# Antibody Fv variants against ClpS

Target, the ATP-dependent Clp protease adapter protein ClpS: MAVVATEQQIAQDPAQTKLRPAKLWHVILLDDDDHTYDYVIEMLMELFAHSMETAFKMAQEVDNDGRVIVDTTTLERAELKRDQIHAYGRDWRLERSKGSMSARIEPTP

Starting antibody Fv: VH: QVQLVQSGAEVKKPGASVKVSCKAFGYTFTLYSIHWVRQAPGQGLEWVGWIGRYSGAANYAQKFQGRVTMTRDTSISTAYMELSRLRSDDTAVYYCARLGLGGSGFLIWGQGTMVTVSS VL: DIQMTQSPSSVSASVGDRVTIACRASESVISFLNWYQQRPGKAPQLLIYAADNLESGVPSRFSGSGSGTDFTLTINSLQPEDFATYYCQQFNVAPYTFGGGTKLEIK

This is the structural model for those sequences.
Amino acid sequence: MAVVATEQQIAQDPAQTKLRPAKLWHVILLDDDDHTYDYVIEMLMELFAHSMETAFKMAQEVDNDGRVIVDTTTLERAELKRDQIHAYGRDWRLERSKGSMSARIEPTP
Amino acid sequence: QVQLVQSGAEVKKPGASVKVSCKAFGYTFTLYSIHWVRQAPGQGLEWVGWIGRYSGAANYAQKFQGRVTMTRDTSISTAYMELSRLRSDDTAVYYCARLGLGGSGFLIWGQGTMVTVSS
Amino acid sequence: DIQMTQSPSSVSASVGDRVTIACRASESVISFLNWYQQRPGKAPQLLIYAADNLESGVPSRFSGSGSGTDFTLTINSLQPEDFATYYCQQFNVAPYTFGGGTKLEIK
């Protein structure tokens, strides 16, 4: 069997409508031993405008759980924020720190 | 020694703009954000905004939004605050400040820049 | 914006006295509250960060306490150099607002 999707009939497939709500994406910060709490808090306050309270709780969560959701937003903004985390730089407080923390993005369930 | 050195006093007329500089010494400039705080004569301290260490993104107190711009030149370790459409109640000493190692208090302050707005 | 209210606005005291300065936030700042000392014509100097942490080099006669909305700076056994203006500042949510100040004057 071939679902022959002619150019005219593709637009009429209900499962492929173009009018779906935008899916949101999580920005996820990943733990490592090469960055201090102060680094994580400063980064989250600068990049995400989190309160110090929220940034501290997120730092605790990533430390305890290995990961934390730091934002939920559109795909383009999530990609920008992941890239900003990757560009934030090393933690000068620690000699062993050689670069930025790691982040990834995941679609919401 | 860690220090912040600001540009000299300014006298401006209402409606003009002023740009205050803040040059950092004794530490790696790009590792810290710079905050700006002002103090009108005989008055208390008022937070104006900050410029972050990453990419130079800035955040301003709402009352200054639309009139203040914070920038930096990392090649000369210098932060700037520009305030436009000046009015007499902008007369103040403007400070730049940097956080201490604990991450929550302003440990390092510039000497302050007096900006006088008079007609 | 979080409003910070200091009291008293001024206090007269003598060398050797104990002085207490209050700071109240309009909403909880948890413990993200700083104290500064400012002498006339000088930039502020950090005394205490995060409610009760004494900055390095600050004399032990200074102490901070409190959490949530109510905070206190205490100066035990005042010295001549302590006559200045004191400011609290919340550092939880931008804008990072200051209290109105408390001027400590010699009696």

The site on ClpS is mostly helical. One stretch, from Asp38 to Glu53, mixes acidic side chains such as Glu42 and Glu46 with hydrophobic ones such as Met45 and Met52. Another helical segment supplies Gln84, Ala87 and Tyr88, and a loop supplies Trp92.

Binder residues are marked HC (heavy chain) or LC (light chain) and numbered sequentially along each chain. At the start, CDR-H1 meets target Trp92, CDR-H2 covers the area around target Glu46 and Tyr88, and CDR-H3 and the LC loops gather near target Met52. The structures and the direction of every binding change are computed predictions, with no measurement to confirm them. Each round makes one substitution in the reference, meaning the best design so far, and is compared with it.

Round 1. LC Ile30Lys replaces a CDR-L1 side chain that rests against target Glu53. The predicted outcome for engagement of ClpS is a loss, and the starting design remains the reference. Lysine might seem a natural partner for glutamate, but the variant cannot be placed reliably on the target, so no contacts are available to explain the result.

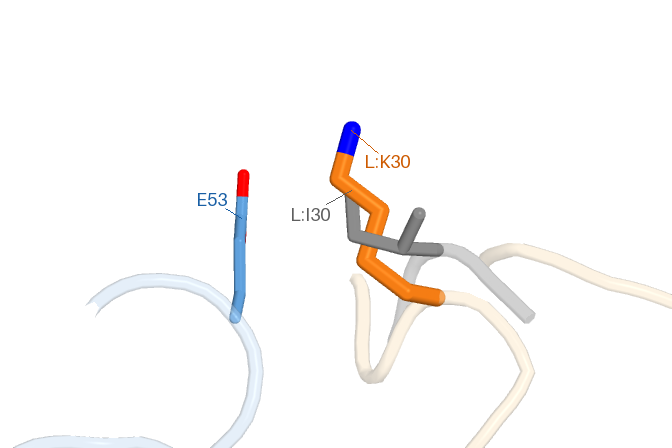
LC Ile30Lys beside target Glu53, with the old side chain in gray, the new one in orange and the target in blue. In every panel, a dashed line is a polar contact in that particular model; the text goes by what most predictions agree on, which may be fewer bonds.

Round 2. HC Leu31His changes a CDR-H1 residue that lies against target Trp92. Predicted binding is sharply up on the reference, and the substitution is carried forward. Histidine meets the same tryptophan, while LC Phe91 gains contact with target Met52. A flat, polar ring may suit the indole better than a branched aliphatic chain does.

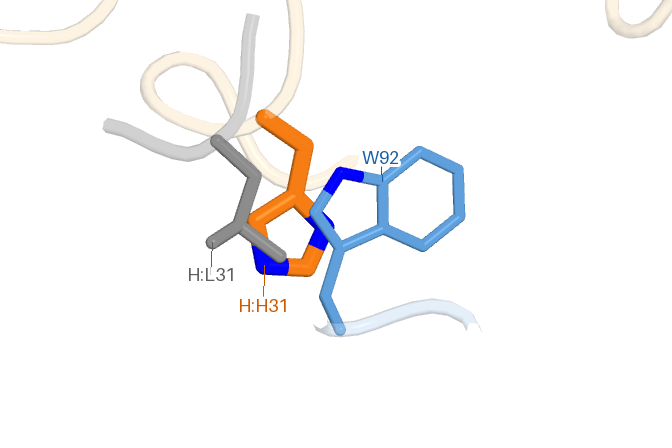
HC Leu31His beside target Trp92.

Round 3. HC Gly52Phe adds a ring in CDR-H2, where glycine only grazes target Glu46. With it, the binder is predicted to grip better, and this variant becomes the reference. The ring packs against target Glu46, which HC Trp50 no longer does. HC Tyr54 trades packing on target Leu47 for Glu46 and gains a hydrogen bond to the target Ala87 backbone. Phenylalanine probably fills space that glycine leaves empty.

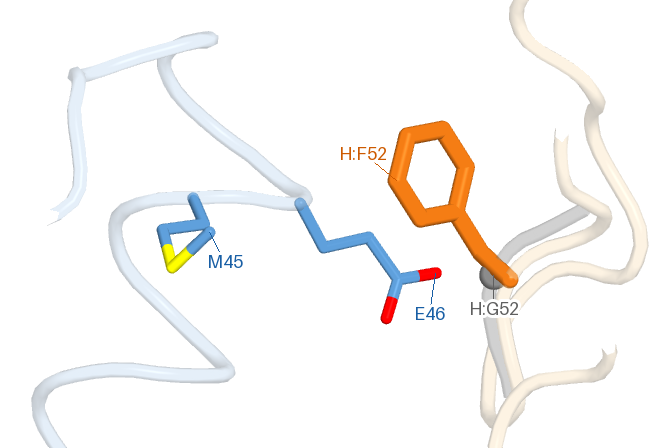
HC Gly52Phe with target Met45 and Glu46.

Round 4. LC Asn92Asp alters a CDR-L3 residue that hydrogen-bonds to the target backbone at Met52 and Glu53. The computed outcome is a large loss of engagement, so asparagine stays. Aspartate still bonds to that stretch of backbone, but it brings a negative charge close to target Glu53. Repulsion likely outweighs the preserved fit.

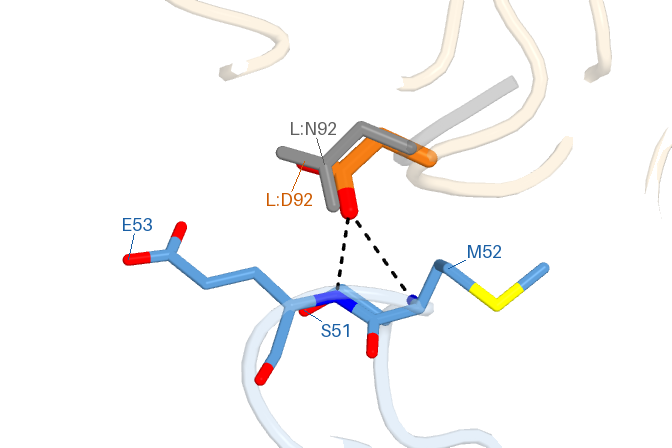
LC Asn92Asp with target Ser51, Met52 and Glu53.

Round 5. HC Arg53Gln replaces the CDR-H2 arginine, which forms a salt bridge with target Glu42 and lies against both that residue and Tyr88. Modelled binding falls far below the reference, and arginine is kept. The variant has no dependable bound structure. A shorter, neutral side chain cannot form the salt bridge, which is a plausible cause.

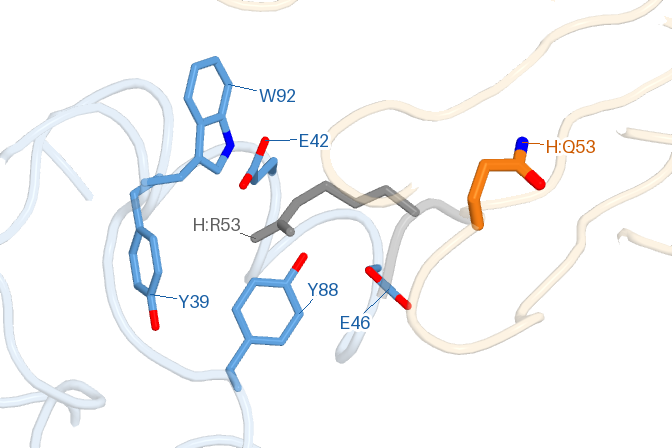
HC Arg53Gln overlaid on the reference pose, with target Tyr39, Glu42, Glu46, Tyr88 and Trp92.

Round 6. HC Arg53Trp exchanges the same partner of target Glu42 and Tyr88 for a large aromatic residue. The binder is expected to grip much worse, and the reference stands. Tryptophan hydrogen-bonds to target Glu42 and touches Tyr88 and Trp92, while HC His31 gains a backbone hydrogen bond to target Trp92. Since both neutral replacements fare badly, the positive charge seems to matter more than added contact.

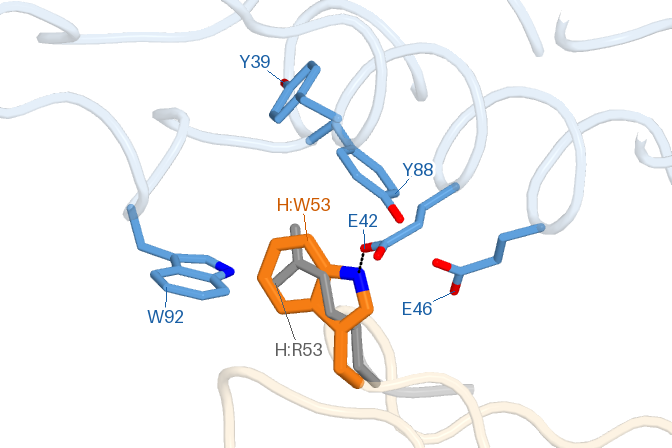
HC Arg53Trp with target Tyr39, Glu42, Glu46, Tyr88 and Trp92.

Round 7. HC Tyr32Val shrinks a CDR-H1 side chain that leans on target Trp92. The predicted result for engagement is a large loss, so tyrosine remains. Valine makes no lasting contact with ClpS and is probably too short to reach the indole.

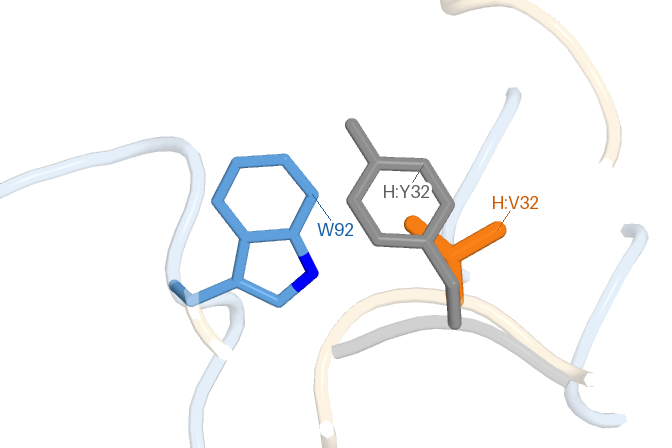
HC Tyr32Val beside target Trp92.

Round 8. HC Trp50Phe puts a smaller ring at a CDR-H2 position that only brushes target Met45 in the reference. Computed binding is steeply down, and tryptophan is retained. The modelled complex is too uncertain to show why. The larger ring may support the surrounding binder loops, a role that its slight contact with the target would not reveal.

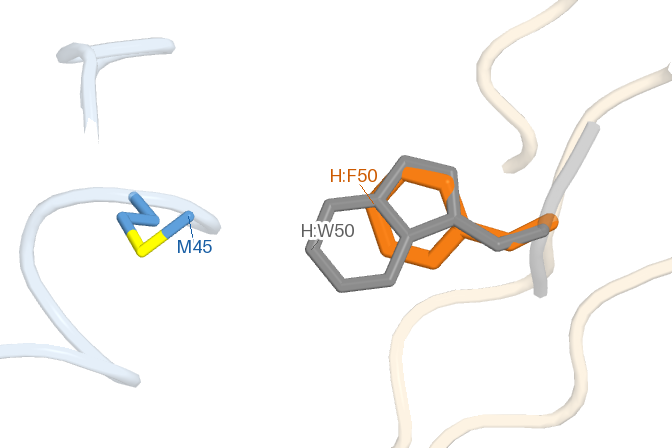
HC Trp50Phe beside target Met45.

Round 9. LC Phe91Trp enlarges the CDR-L3 ring that sits against target Met52. With this substitution the predicted grip is weaker, and phenylalanine stays. Tryptophan touches the same methionine, so the contacts do not explain the difference. Its extra bulk may be harder to accommodate.

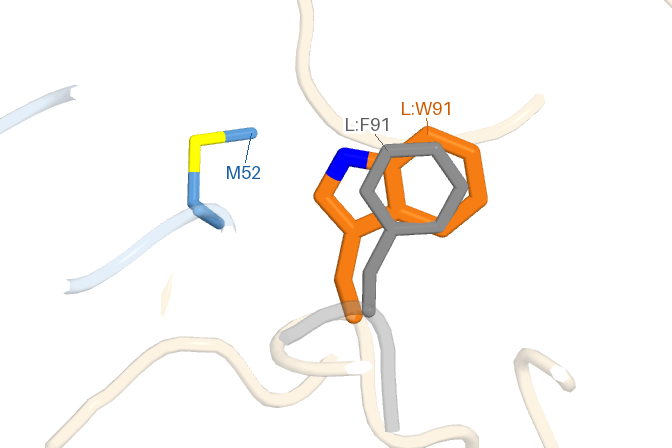
LC Phe91Trp beside target Met52.

Round 10. HC Tyr32Arg swaps the ring against target Trp92 for a long, positively charged side chain. The modelled outcome is a large loss of engagement, leaving the reference unchanged. No trustworthy placement emerges for the variant. Arginine can stack on tryptophan in general, but here it appears to be a poor stand-in for a rigid aromatic ring.

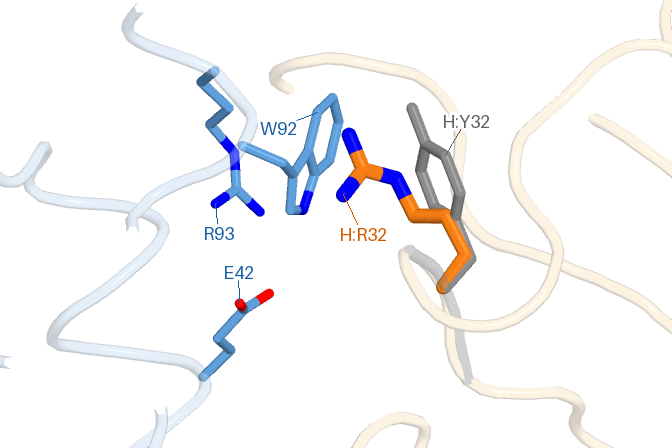
HC Tyr32Arg overlaid on the reference pose, with target Glu42, Trp92 and Arg93.

Round 11. HC His31Phe replaces the polar ring on target Trp92 with a nonpolar one. Predicted binding is far down against the reference, which keeps histidine. Phenylalanine still meets the tryptophan. Elsewhere, HC Tyr54 loses its hydrogen bond to the target Ala87 backbone, and LC Asn92 gains one to the target Met52 backbone. Aromatic character alone seems insufficient at this position.

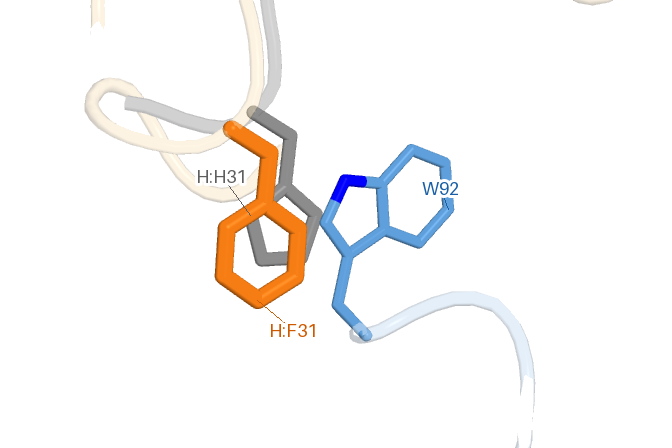
HC His31Phe beside target Trp92.

Round 12. HC His31Met offers target Trp92 a flexible thioether in place of the imidazole it touches. The binder is predicted to hold ClpS much less well, and histidine again stays. The bound arrangement is unresolved, but the result agrees with leucine and phenylalanine in suggesting that hydrophobic contact is not enough.

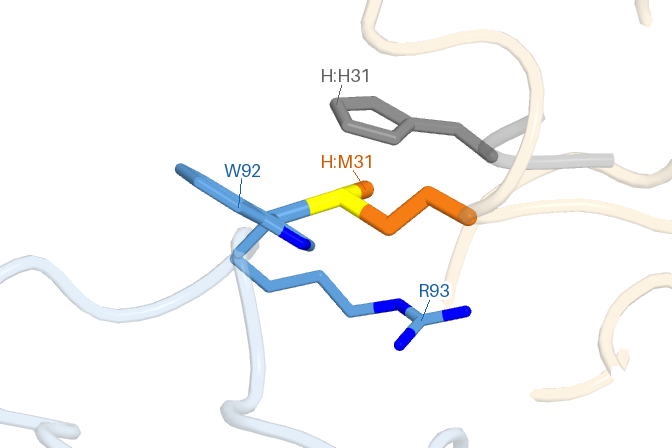
HC His31Met with target Trp92 and Arg93.

Round 13. LC Phe32Leu changes the CDR-L1 ring that spans target Met52 and Glu53. The expected effect on engagement is a large loss, and the substitution is dropped. Leucine's contacts cannot be assigned with confidence. It may lack the broad, flat face needed to cover this patch.

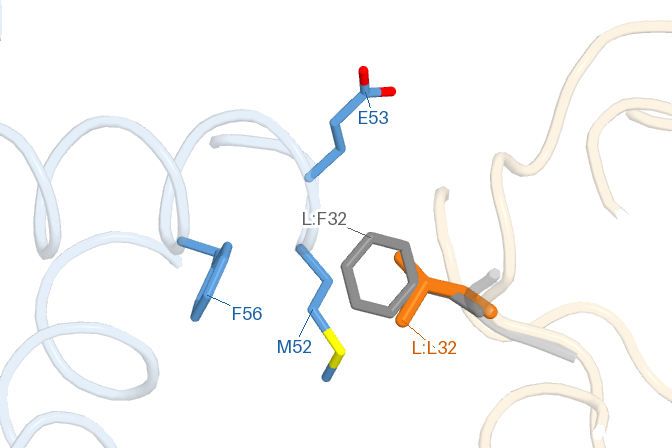
LC Phe32Leu with target Met52, Glu53 and Phe56.

Round 14. HC His31Trp places a larger nitrogen-containing ring where histidine meets target Trp92. Computed binding is down relative to the reference, so histidine is kept. Contact with the target tryptophan persists, and LC Asn92 gains a hydrogen bond to the target Met52 backbone. The penalty is milder than with phenylalanine or methionine, which suggests that a ring with a polar NH helps and that a compact one fits best. The contacts do not establish this.

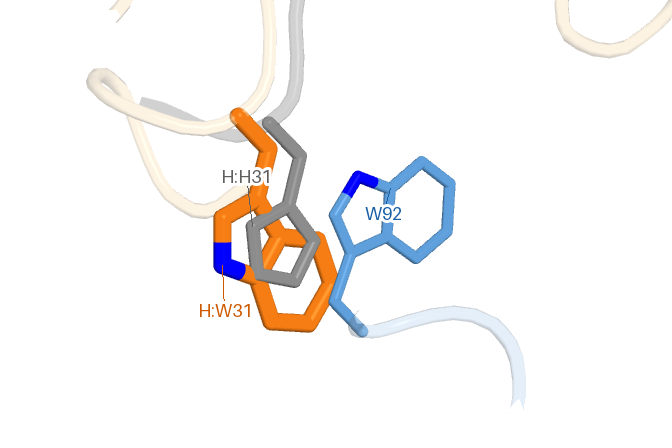
HC His31Trp beside target Trp92.

Round 15. HC Tyr32Asn puts a small amide in place of the ring that touches target Trp92. The modelled grip is worse, and tyrosine remains. Like valine, asparagine has no stable target contact, and HC Tyr54 also stops packing against target Glu46. All three replacements point to a need for the ring, although the contacts do not show why asparagine costs least.

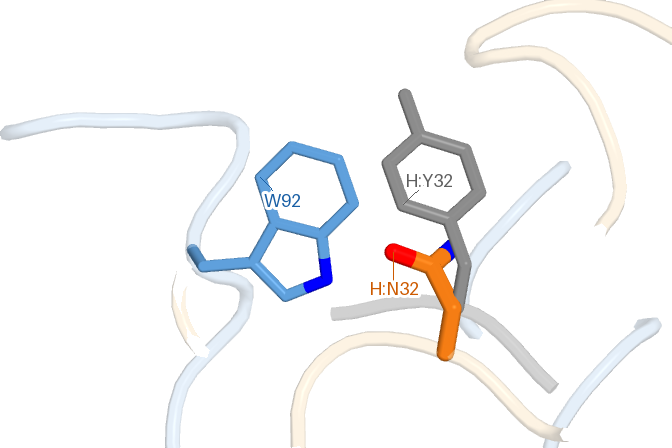
HC Tyr32Asn beside target Trp92.

Round 16. HC Gly103Leu adds a side chain in CDR-H3, where glycine scarcely reaches target Met52. The predicted outcome for engagement is an improvement, and the variant becomes the reference. Leucine nestles against target Asp38, Ile41 and Met52. It likely buries hydrophobic surface on the isoleucine and methionine that glycine leaves uncovered.

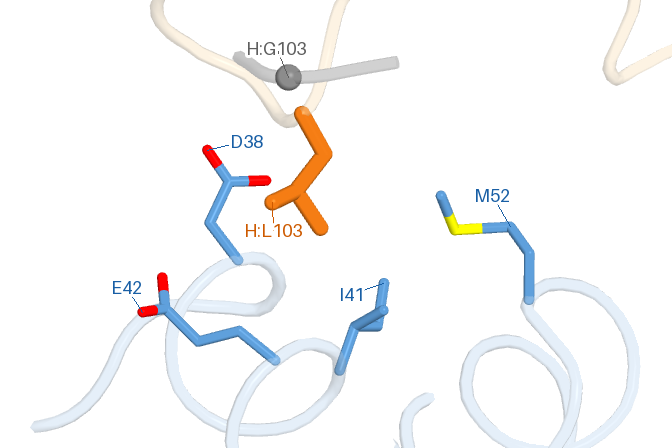
HC Gly103Leu with target Asp38, Ile41, Glu42 and Met52.

Round 17. HC Phe52Tyr adds a hydroxyl to the ring lying on target Glu46. Predicted binding is below that of the reference, so phenylalanine stays. Tyrosine keeps the contact, but HC Leu101 in CDR-H3 comes away from target Trp92. The hydroxyl may be costly to bury without a partner, or it may shift how the binder sits.

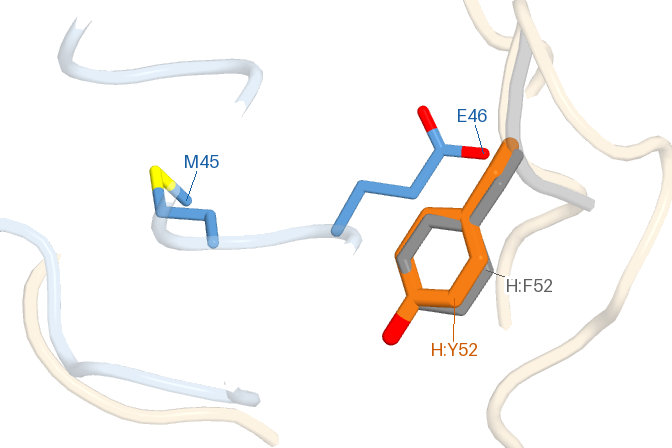
HC Phe52Tyr with target Met45 and Glu46.

Round 18. HC Phe52Asn replaces that same ring against target Glu46 with a short polar side chain. The binder is computed to grip far worse, and the reference is unchanged. Asparagine touches and hydrogen-bonds to target Glu46, and LC Asn92 gains a bond to the target Met52 backbone. However, HC Tyr54 and HC Ser55 lose their backbone hydrogen bonds to target Glu46, and HC Leu101 loses contact with target Trp92. The amide may draw the glutamate away from the loop backbone, whereas a nonpolar ring does not compete for it.

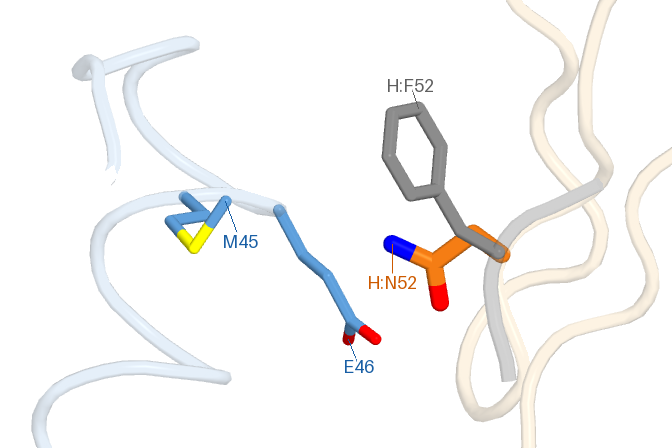
HC Phe52Asn with target Met45 and Glu46.

The best design overall is the reference from round 16, HC Leu31His/Gly52Phe/Gly103Leu with the LC unchanged. It is predicted to bind far better than the starting Fv, and its interface is modelled with confidence.

Final sequence: VH: QVQLVQSGAEVKKPGASVKVSCKAFGYTFTHYSIHWVRQAPGQGLEWVGWIFRYSGAANYAQKFQGRVTMTRDTSISTAYMELSRLRSDDTAVYYCARLGLGLSGFLIWGQGTMVTVSS VL: DIQMTQSPSSVSASVGDRVTIACRASESVISFLNWYQQRPGKAPQLLIYAADNLESGVPSRFSGSGSGTDFTLTINSLQPEDFATYYCQQFNVAPYTFGGGTKLEIK

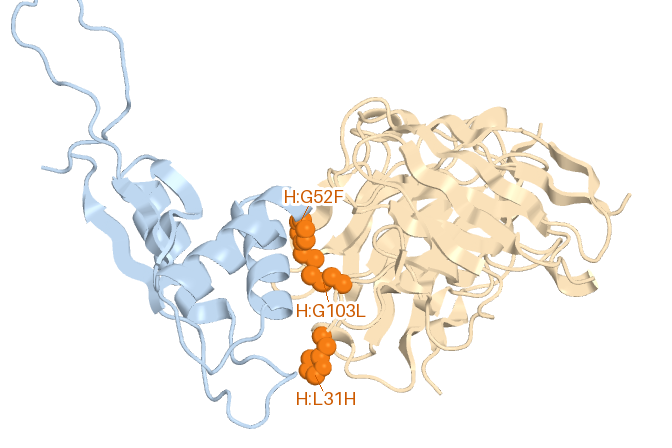
The whole final complex, with ClpS in pale blue, the binder in pale orange and the side chains of HC Leu31His/Gly52Phe/Gly103Leu as orange spheres.

## What ClpS wants from a binder

Around target Trp92, the predictions favor a compact polar ring and an aromatic neighbor, HC His31 and HC Tyr32, with HC Leu101 alongside. At target Glu42 they favor a positive charge, supplied by HC Arg53, which also lies against target Tyr88. Target Glu46 is best served by the nonpolar ring of HC Phe52, together with backbone hydrogen bonds from HC Tyr54 and HC Ser55. Beside target Met45, the large ring of HC Trp50 is preferred.

Around target Met52, the predictions favor hydrophobic cover from HC Leu103, LC Phe32 and LC Phe91. Neutral LC Asn92 bonds to the target backbone there, and aliphatic LC Ile30 rests against target Glu53.

The predictions argue against placing an acid near target Glu53, removing the charge of HC Arg53, adding polar groups at HC Phe52, or making HC His31 larger or purely hydrophobic. They also disfavor trimming or removing the rings of HC Tyr32, HC Trp50 and LC Phe32, and enlarging LC Phe91. Although the site is acidic, new positive charges at LC Ile30 and HC Tyr32 both fare poorly. What the predictions favor is well-fitted packing that leaves the salt bridge and backbone hydrogen bonds intact.